A nanobody against an MBF1-like protein from Fructobacillus

The target was a predicted transcription factor homolog of eukaryotic MBF1 from Fructobacillus, or possibly one domain of it: MKQNVGIFIKEYRNQRRLSQTEFAKRADVTQTIISNLERGQVKSVTTTHAAGIARAMGMTISEFMEKFEV

The starting binder was a 123-residue nanobody: QVQLVESGGGLVQAGGSLRLSCAASGSTPDSQIAGWYRQAPGKERELVAAITPSGFKVYADSVKGRFTISRDNAKNTVYLQMNSLKPEDTAVYYCNFKSRKRSLGHITRPEYWGKGTPVTVSS

In silico complex, binder last:
Amino acid sequence: MKQNVGIFIKEYRNQRRLSQTEFAKRADVTQTIISNLERGQVKSVTTTHAAGIARAMGMTISEFMEKFEV
Amino acid sequence: QVQLVESGGGLVQAGGSLRLSCAASGSTPDSQIAGWYRQAPGKERELVAAITPSGFKVYADSVKGRFTISRDNAKNTVYLQMNSLKPEDTAVYYCNFKSRKRSLGHITRPEYWGKGTPVTVSS
Repeated sequence: MKQNVGIFIKEYRNQRRLSQTEFAKRADVTQTIISNLERGQVKSVTTTHAAGIARAMGMTISEFMEKFEV
Repeated sequence: QVQLVESGGGLVQAGGSLRLSCAASGSTPDSQIAGWYRQAPGKERELVAAITPSGFKVYADSVKGRFTISRDNAKNTVYLQMNSLKPEDTAVYYCNFKSRKRSLGHITRPEYWGKGTPVTVSS
């Protein structure tokens, strides 16, 4: 039962050949936040961070969160 | 059909605590995102907290560290523990379930809302 959000972000970055730093810049968050999410070190984010990450992936917060239903 | 029943709201002094509950009845539980929204008079409804099926959580900046969302899947119930309450937390709180259902080759995303439970925090 690992954190699925980190896996989803990593797959998205790799598919588009983005580093953690490049993705973090698009999401308007620190690279540390992306790294911690991908390593499963963080189990929650704020709405501001979630909105930035979702926008960097071209989706709404609601759409982003739906990716982890299955 | 699914009905969401909220409880636990009321009047509380600043610095106090409340625990909101939202129980879902009806349809079998699917993998769903559960959340709490609030709306103060004259303001738009805002997301307070949400929890994914995997247990990942999102909190409004203004409540992080004070509020904790949790769920009990066996009871189809989601909770919001609200500590260190402030007058700014005064609002009607609504629970929300967003589901995914596959039926006859179609995917639908039914969304359910509770009727709301008022919370008033006095100074």

The site comprised a short target strand, Ser44 to Thr46, helical residues including Val5, Leu37, Met65 and Glu66, and loop residues Lys43, Phe68 and Glu69. The binder's CDR2 lay along the strand, backbone to backbone. Numbering is sequential along each chain rather than by an antibody scheme. All structures and changes in binding were computed, not measured. Each variant was made from the working design, the best so far, and compared with it.

The first variant, F56Y, added a hydroxyl to a CDR2 ring that rested against target Val5, Leu37, Lys43, Ser44 and Val45. The prediction classed it as affinity-reducing, and it was dropped. The tyrosine touched only target Lys43 and Phe68, and binder Ser31 and Lys64 lost their hydrogen bonds to the target. A polar tip may have been hard to accommodate in this largely nonpolar patch.

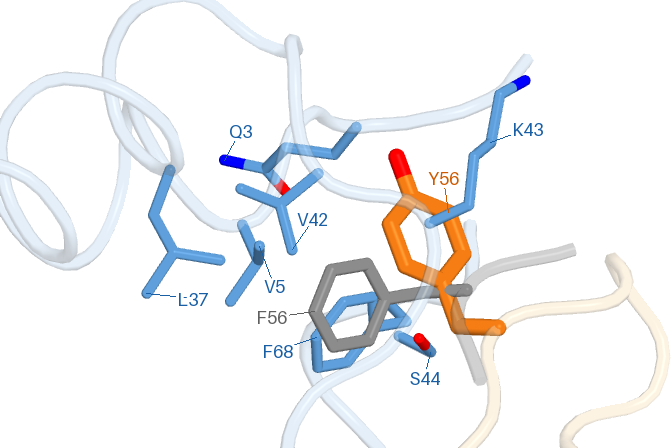
F56Y near target Val5, Leu37, Lys43 and Phe68, with the old side chain gray, the new one orange and target residues blue. Only one of the repeated predictions is pictured each time, with dashes for its possible hydrogen bonds; the description keeps to bonds found in a majority of the models.

I33M replaced a CDR1 isoleucine that touched target Met65, Glu66 and Glu69. It yielded a binder predicted to grip about as firmly, and was not kept. Of those partners, methionine retained only Met65, which suggests that the contacts with the glutamates mattered little.

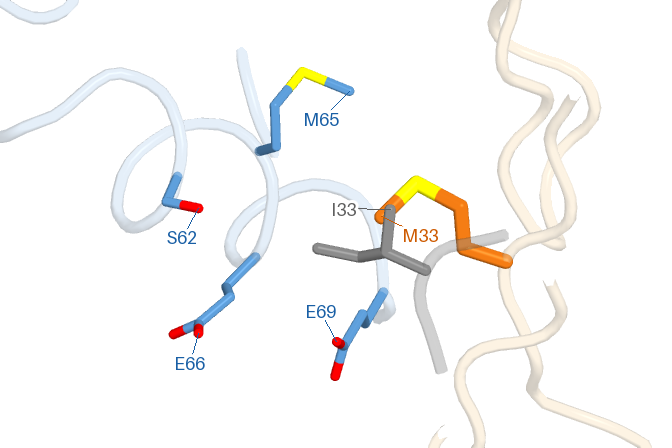
I33M beside target Ser62, Met65, Glu66 and Glu69.

P110D put an acid in place of a CDR3 proline that had no lasting contact with the target. The modelled complex seemed about as tightly bound, and proline stayed. The aspartate also found no partner, so its charge was probably too remote to matter.

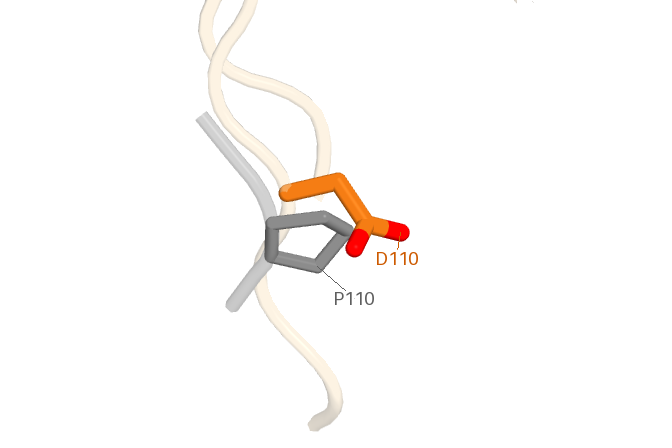
P110D, with no target residue near enough to draw.

S31A, I33R, F56I and R100I came together. Binder Ser31 had hydrogen-bonded to the backbone of target Glu69, a residue that binder Ile33 and Arg100 also touched, while binder Phe56 covered the nonpolar patch. Introducing these edits lowered predicted binding, and they were discarded. Ala31 and Ile100 lost touch with the target, Arg33 kept only target Met65, and Ile56 reached only target Phe68. A new salt bridge from binder Lys98 to target Glu66 apparently did not compensate, though no single edit could be blamed.

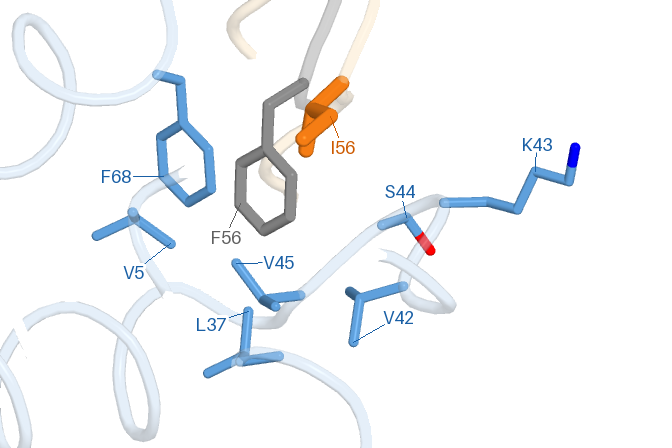
F56I among target Val5, Leu37, Val45 and Phe68.

F56L exchanged the ring lying between target Val5, Leu37 and the strand for a branched aliphatic group. As for the consequences, predicted binding held, and phenylalanine was retained. Leucine met target Val5, Val42 and Ser44, suggesting that this patch did not require an aromatic ring.

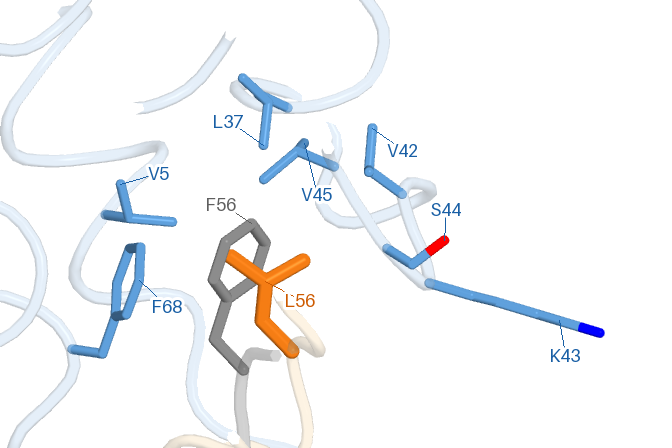
F56L among target Val5, Leu37, Val42 and Ser44.

K57R altered a CDR2 residue that touched target Ser44 and paired its backbone with those of target Lys43 and Val45. It was classed as affinity-neutral in the prediction and set aside. Arginine lost the Ser44 contact but preserved the backbone hydrogen bonds, probably the more important part of this position's role.

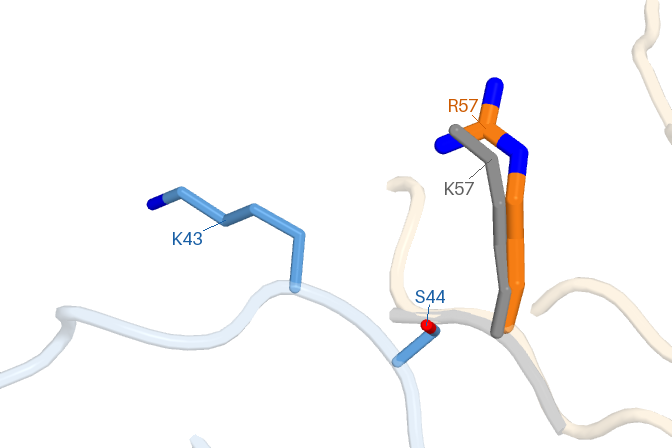
K57R beside target Lys43 and Ser44.

F56V shortened the side chain that spanned target Val5, Leu37 and Lys43 to Val45. The resulting binder was expected to grip about as firmly, and the working design stood. Valine touched target Gln3 and Phe68 instead, while binder Val58 gained target Val45. Since the ring's contacts could be given up, their loss alone could not explain the tyrosine result.

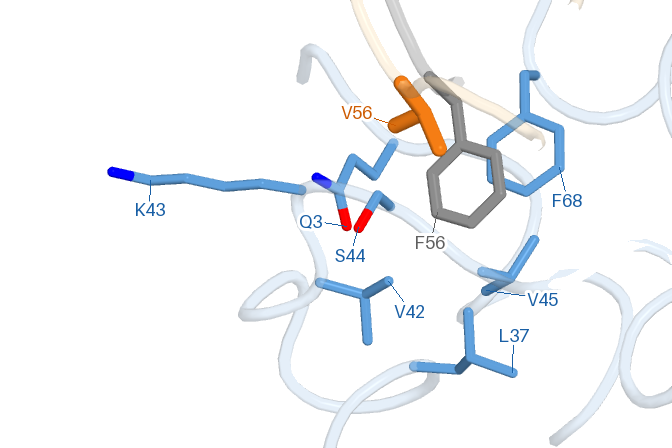
F56V near target Gln3, Leu37, Val45 and Phe68.

S31G removed the CDR1 side chain that bonded to the backbone of target Glu69. With this edit, the computed complex seemed about as tight, and serine stayed. Glycine only grazed Glu69, so the hydrogen bond was probably worth little, as is common where water can take its place.

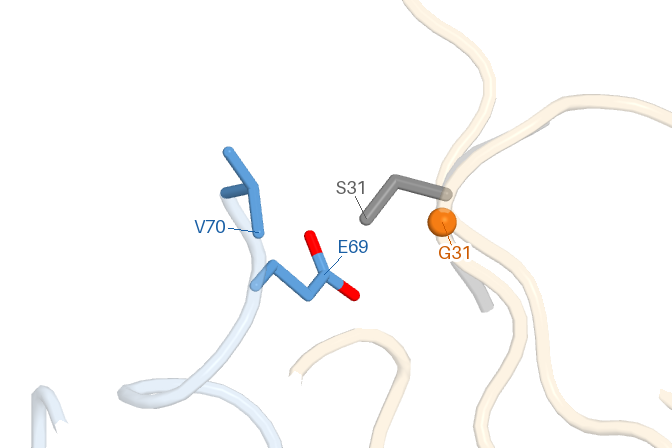
S31G beside target Glu69 and Val70.

I51V trimmed a CDR2 residue with no persistent target partner. Introducing it left predicted binding essentially intact, and it was not adopted. Valine likewise stayed clear of the target, consistent with a conservative change outside the contact surface.

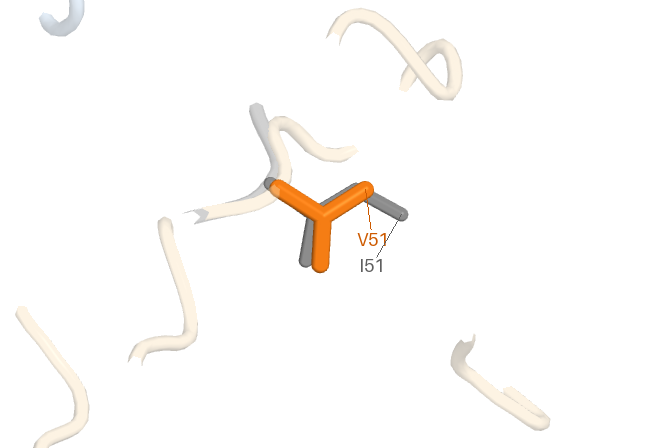
I51V, with no target residue within drawing range.

T52Y, S54L, K57Y and V58Q remodelled CDR2. Binder Thr52 had touched target Met65, Ser54 had brushed target Phe68, Lys57 had paired with the target backbone, and Val58 had nestled against target Thr47, Ala50 and Met65. Predicted binding worsened greatly, and the set was rejected. The variant could not be placed reliably on the target, so its contacts were unknown. Bulk at binder position 52 or polarity at 58 may have disturbed the packing, but neither was tested alone.

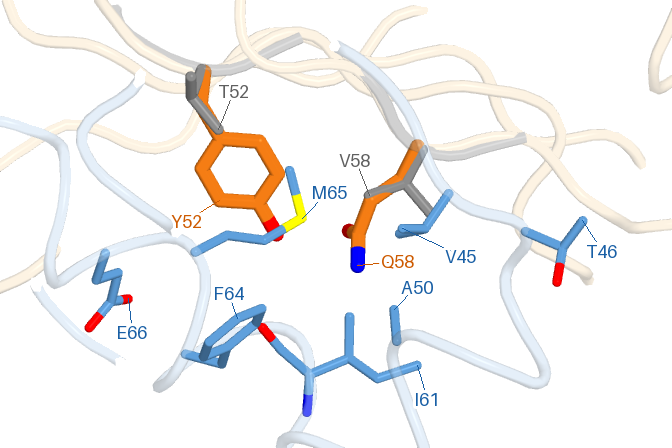
V58Q and T52Y, laid onto the earlier design's pose, near target Val45, Ala50, Ile61 and Met65.

P53R replaced a CDR2 proline that leaned on target Phe68 and Glu69. The prediction classed it as affinity-enhancing, and the variant became the working design. The backbone of Arg53 hydrogen-bonded to target Glu69, as did binder Thr52 and the backbone of binder Ser54, while binder Ser31 lost its bond. Proline lacks a backbone NH, so the gain may have come more from supplying that donor and relaxing the loop than from arginine's charge.

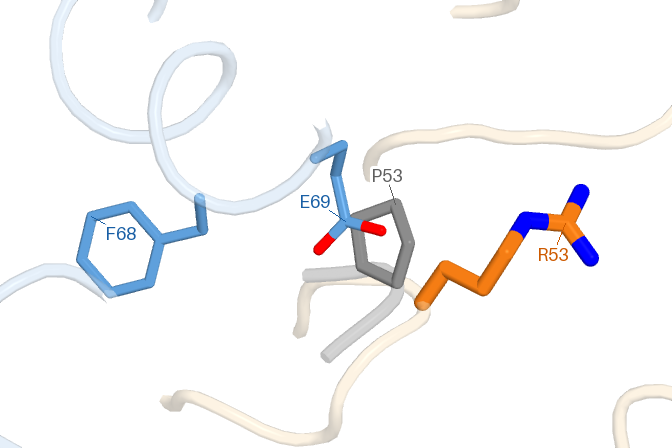
P53R beside target Phe68 and Glu69.

I51V, F56I, Y59N and R100G were combined next. Binder Ile51 now grazed target Met65, Phe56 lay against the patch including target Phe68, Tyr59 touched target Ser44 and paired with the backbone of target Val45 and Thr47, and Arg100 had no regular partner. The edits yielded a binder predicted to grip less firmly, and were dropped. Ile56 kept only target Lys43 and Phe68, Asn59 retained the pairing without the Ser44 contact, and binder Arg53 lost its bond to target Glu69. Thinner packing and that lost bond may have shared the cost.

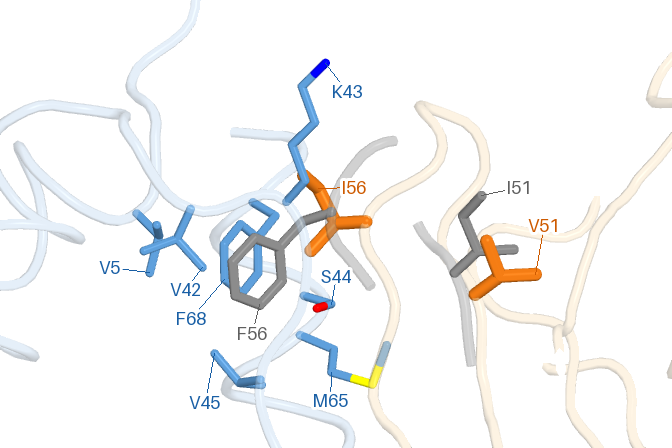
F56I and I51V near target Val5, Lys43, Met65 and Phe68.

Another variant carried I33V, R53A, S54T and F56Y. Binder Ile33 had touched target Ser62 and Met65, Arg53 and Ser54 had bonded to target Glu69, and Phe56 had occupied its patch. With these edits, the modelled complex seemed far more loosely bound, and none was kept. No dependable arrangement emerged from which to read contacts. F56Y had been unfavorable alone and may have contributed, but its share could not be separated.

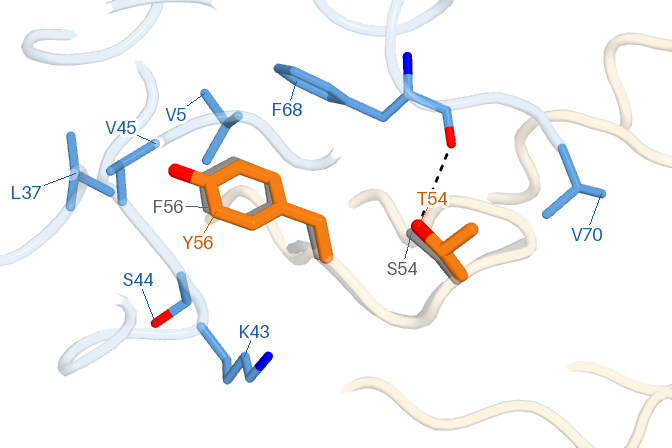
F56Y and S54T with target Val5, Leu37, Phe68 and Val70.

Q32D, A50V, Y59L and K98L spanned all three CDRs. Binder Gln32 had brushed target Glu69, while binder Ala50, Tyr59 and Lys98 had touched target Met65, Ser44 and Ser62, respectively. Introducing the set sharply lowered predicted binding, and it was discarded. Asp32 brought negative charge close to target Glu69, and binder Ser54 lost its bonds to that glutamate. The other side-chain contacts faded, although Leu59 kept its backbone pairing. Charge repulsion was one plausible cause among several.

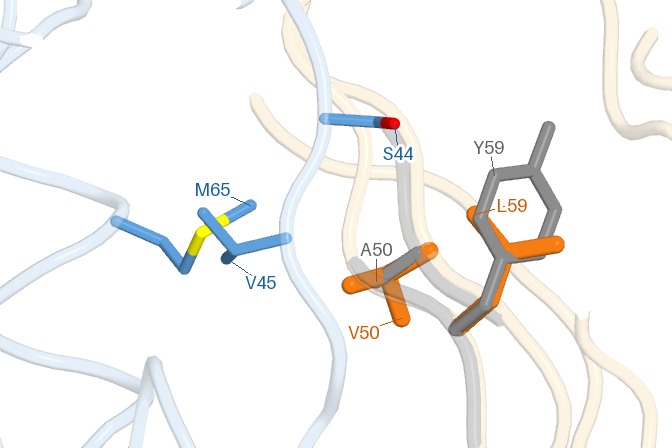
Y59L and A50V beside target Ser44, Val45 and Met65.

K98H changed only the CDR3 lysine that lay against target Ser62. The predicted consequence was weaker binding, so lysine stayed. Histidine scarcely reached Ser62. Being shorter and mostly uncharged, it may also have given up some attraction to nearby target Glu66.

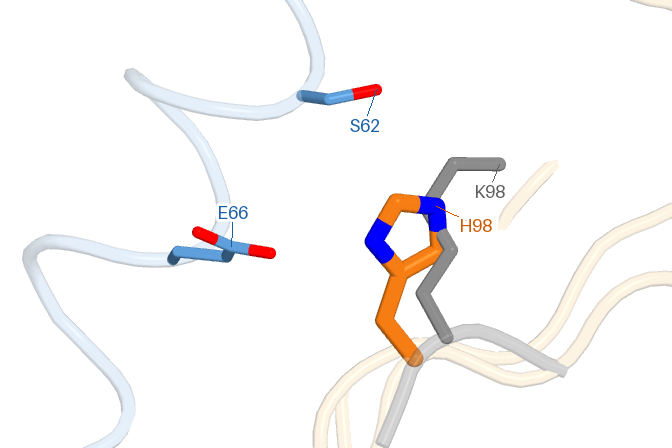
K98H near target Ser62 and Glu66.

T52N replaced a CDR2 threonine that touched target Met65, Phe68 and Glu69 and hydrogen-bonded to the last. It was predicted to be affinity-enhancing and joined P53R in the working design. Asparagine kept those neighbors but bonded to the backbone of target Met65, while binder Ser54 released target Glu69. The longer amide probably reached a backbone group, a steadier partner than a mobile glutamate side chain.

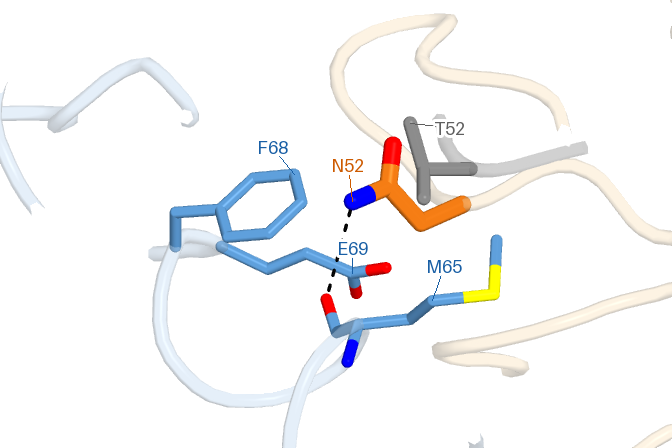
T52N beside target Met65, Phe68 and Glu69.

F56M substituted a flexible chain for the ring then touching target Val5, Leu37, Lys43 to Val45 and Phe68. It yielded a binder expected to grip less firmly, and was dropped. Methionine lay instead against target Phe64, Glu69 and Val70. Since leucine and valine had been tolerated in an earlier background, the cost may have reflected methionine's flexibility and displacement more than the missing ring.

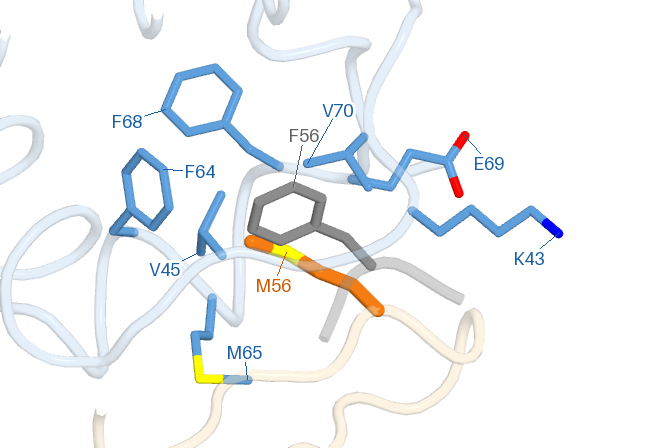
F56M among target Val45, Phe64, Phe68, Glu69 and Val70.

Q32N, S54A, V58I and R100V were made together. Binder Gln32 had touched target Glu69, Ser54 and Arg100 had skimmed target Phe68 and Glu66, respectively, and Val58 had met target Thr47, Ala50 and Met65. With these edits, the modelled complex seemed more tightly bound, and all four entered the working design. Ala54 settled against target Glu69, Ile58 kept only target Ala50, and Asn32 and Val100 made marginal contact. Target Met65 gained binder Phe56 as a neighbor and lost binder Ala50. These shifts did not clearly explain the gain, and no edit could be credited alone.

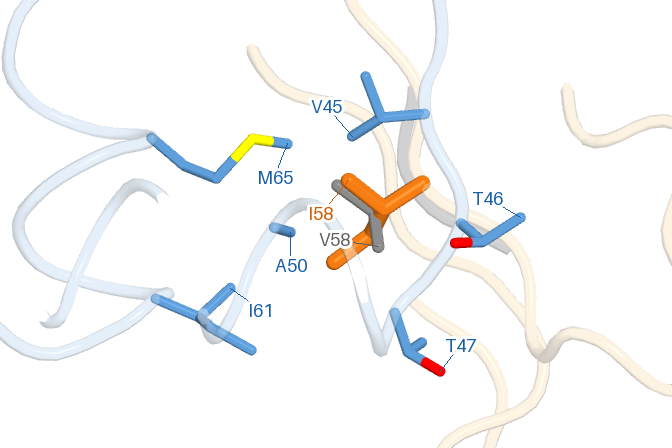
V58I among target Val45, Thr47, Ala50, Ile61 and Met65.

I33T placed a smaller, polar residue where isoleucine touched target Ser62 and Met65. Introducing it left predicted binding about the same, and isoleucine remained. Threonine kept the Met65 contact, as methionine had, which apparently sufficed for a single edit here.

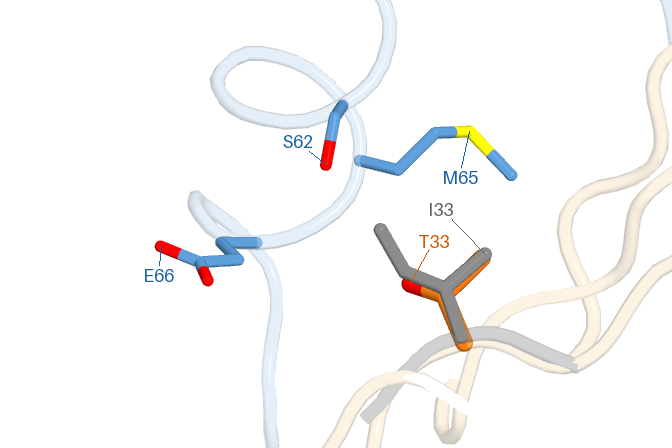
I33T near target Ser62, Met65 and Glu66.

The best design overall carried Q32N, T52N, P53R, S54A, V58I and R100V. Its interface was modelled with confidence, and it was predicted to bind far better than the starting nanobody.

Its sequence was: QVQLVESGGGLVQAGGSLRLSCAASGSTPDSNIAGWYRQAPGKERELVAAINRAGFKIYADSVKGRFTISRDNAKNTVYLQMNSLKPEDTAVYYCNFKSVKRSLGHITRPEYWGKGTPVTVSS

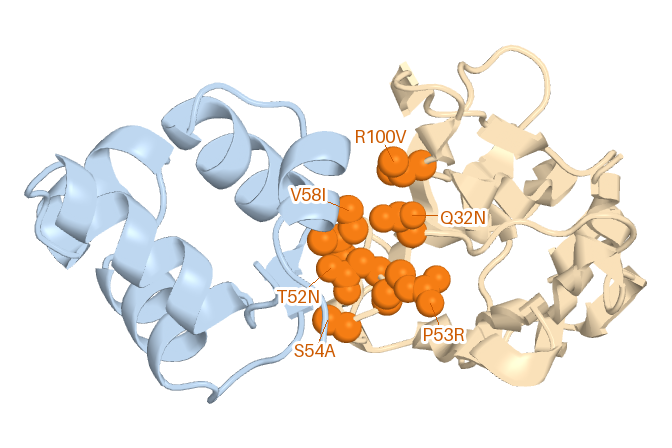
The whole final complex, with the target pale blue, the binder pale orange and side chains that differ from the start as orange spheres.

The predictions favored a binder that paired the backbone of positions 57 and 59 with target Lys43, Val45 and Thr47, with lysine or arginine serving at 57. Around this pairing, binder Leu47 touched target Thr47, binder Asp61 hydrogen-bonded to target Thr46 and Thr48, and binder Arg109 formed a salt bridge with target Glu66, although no edit tested those three binder residues.

Within CDR2, they favored asparagine at 52, which ultimately bonded to the backbone of target Met65 and Phe68, and arginine over proline at 53, although the arginine's own hydrogen bond did not persist in the final model. Binder position 56 suited phenylalanine, with leucine or valine tolerated. Alanine at 54 and isoleucine at 58 were supported only as part of a group, while binder positions 31, 33, 51 and 110 accepted the single edits tried. The predictions argued against tyrosine or methionine at binder position 56 and histidine in place of binder Lys98. Less certainly, because the evidence came from combined edits, they also argued against an acid beside target Glu69 and against crowding CDR2 or making its position 58 polar.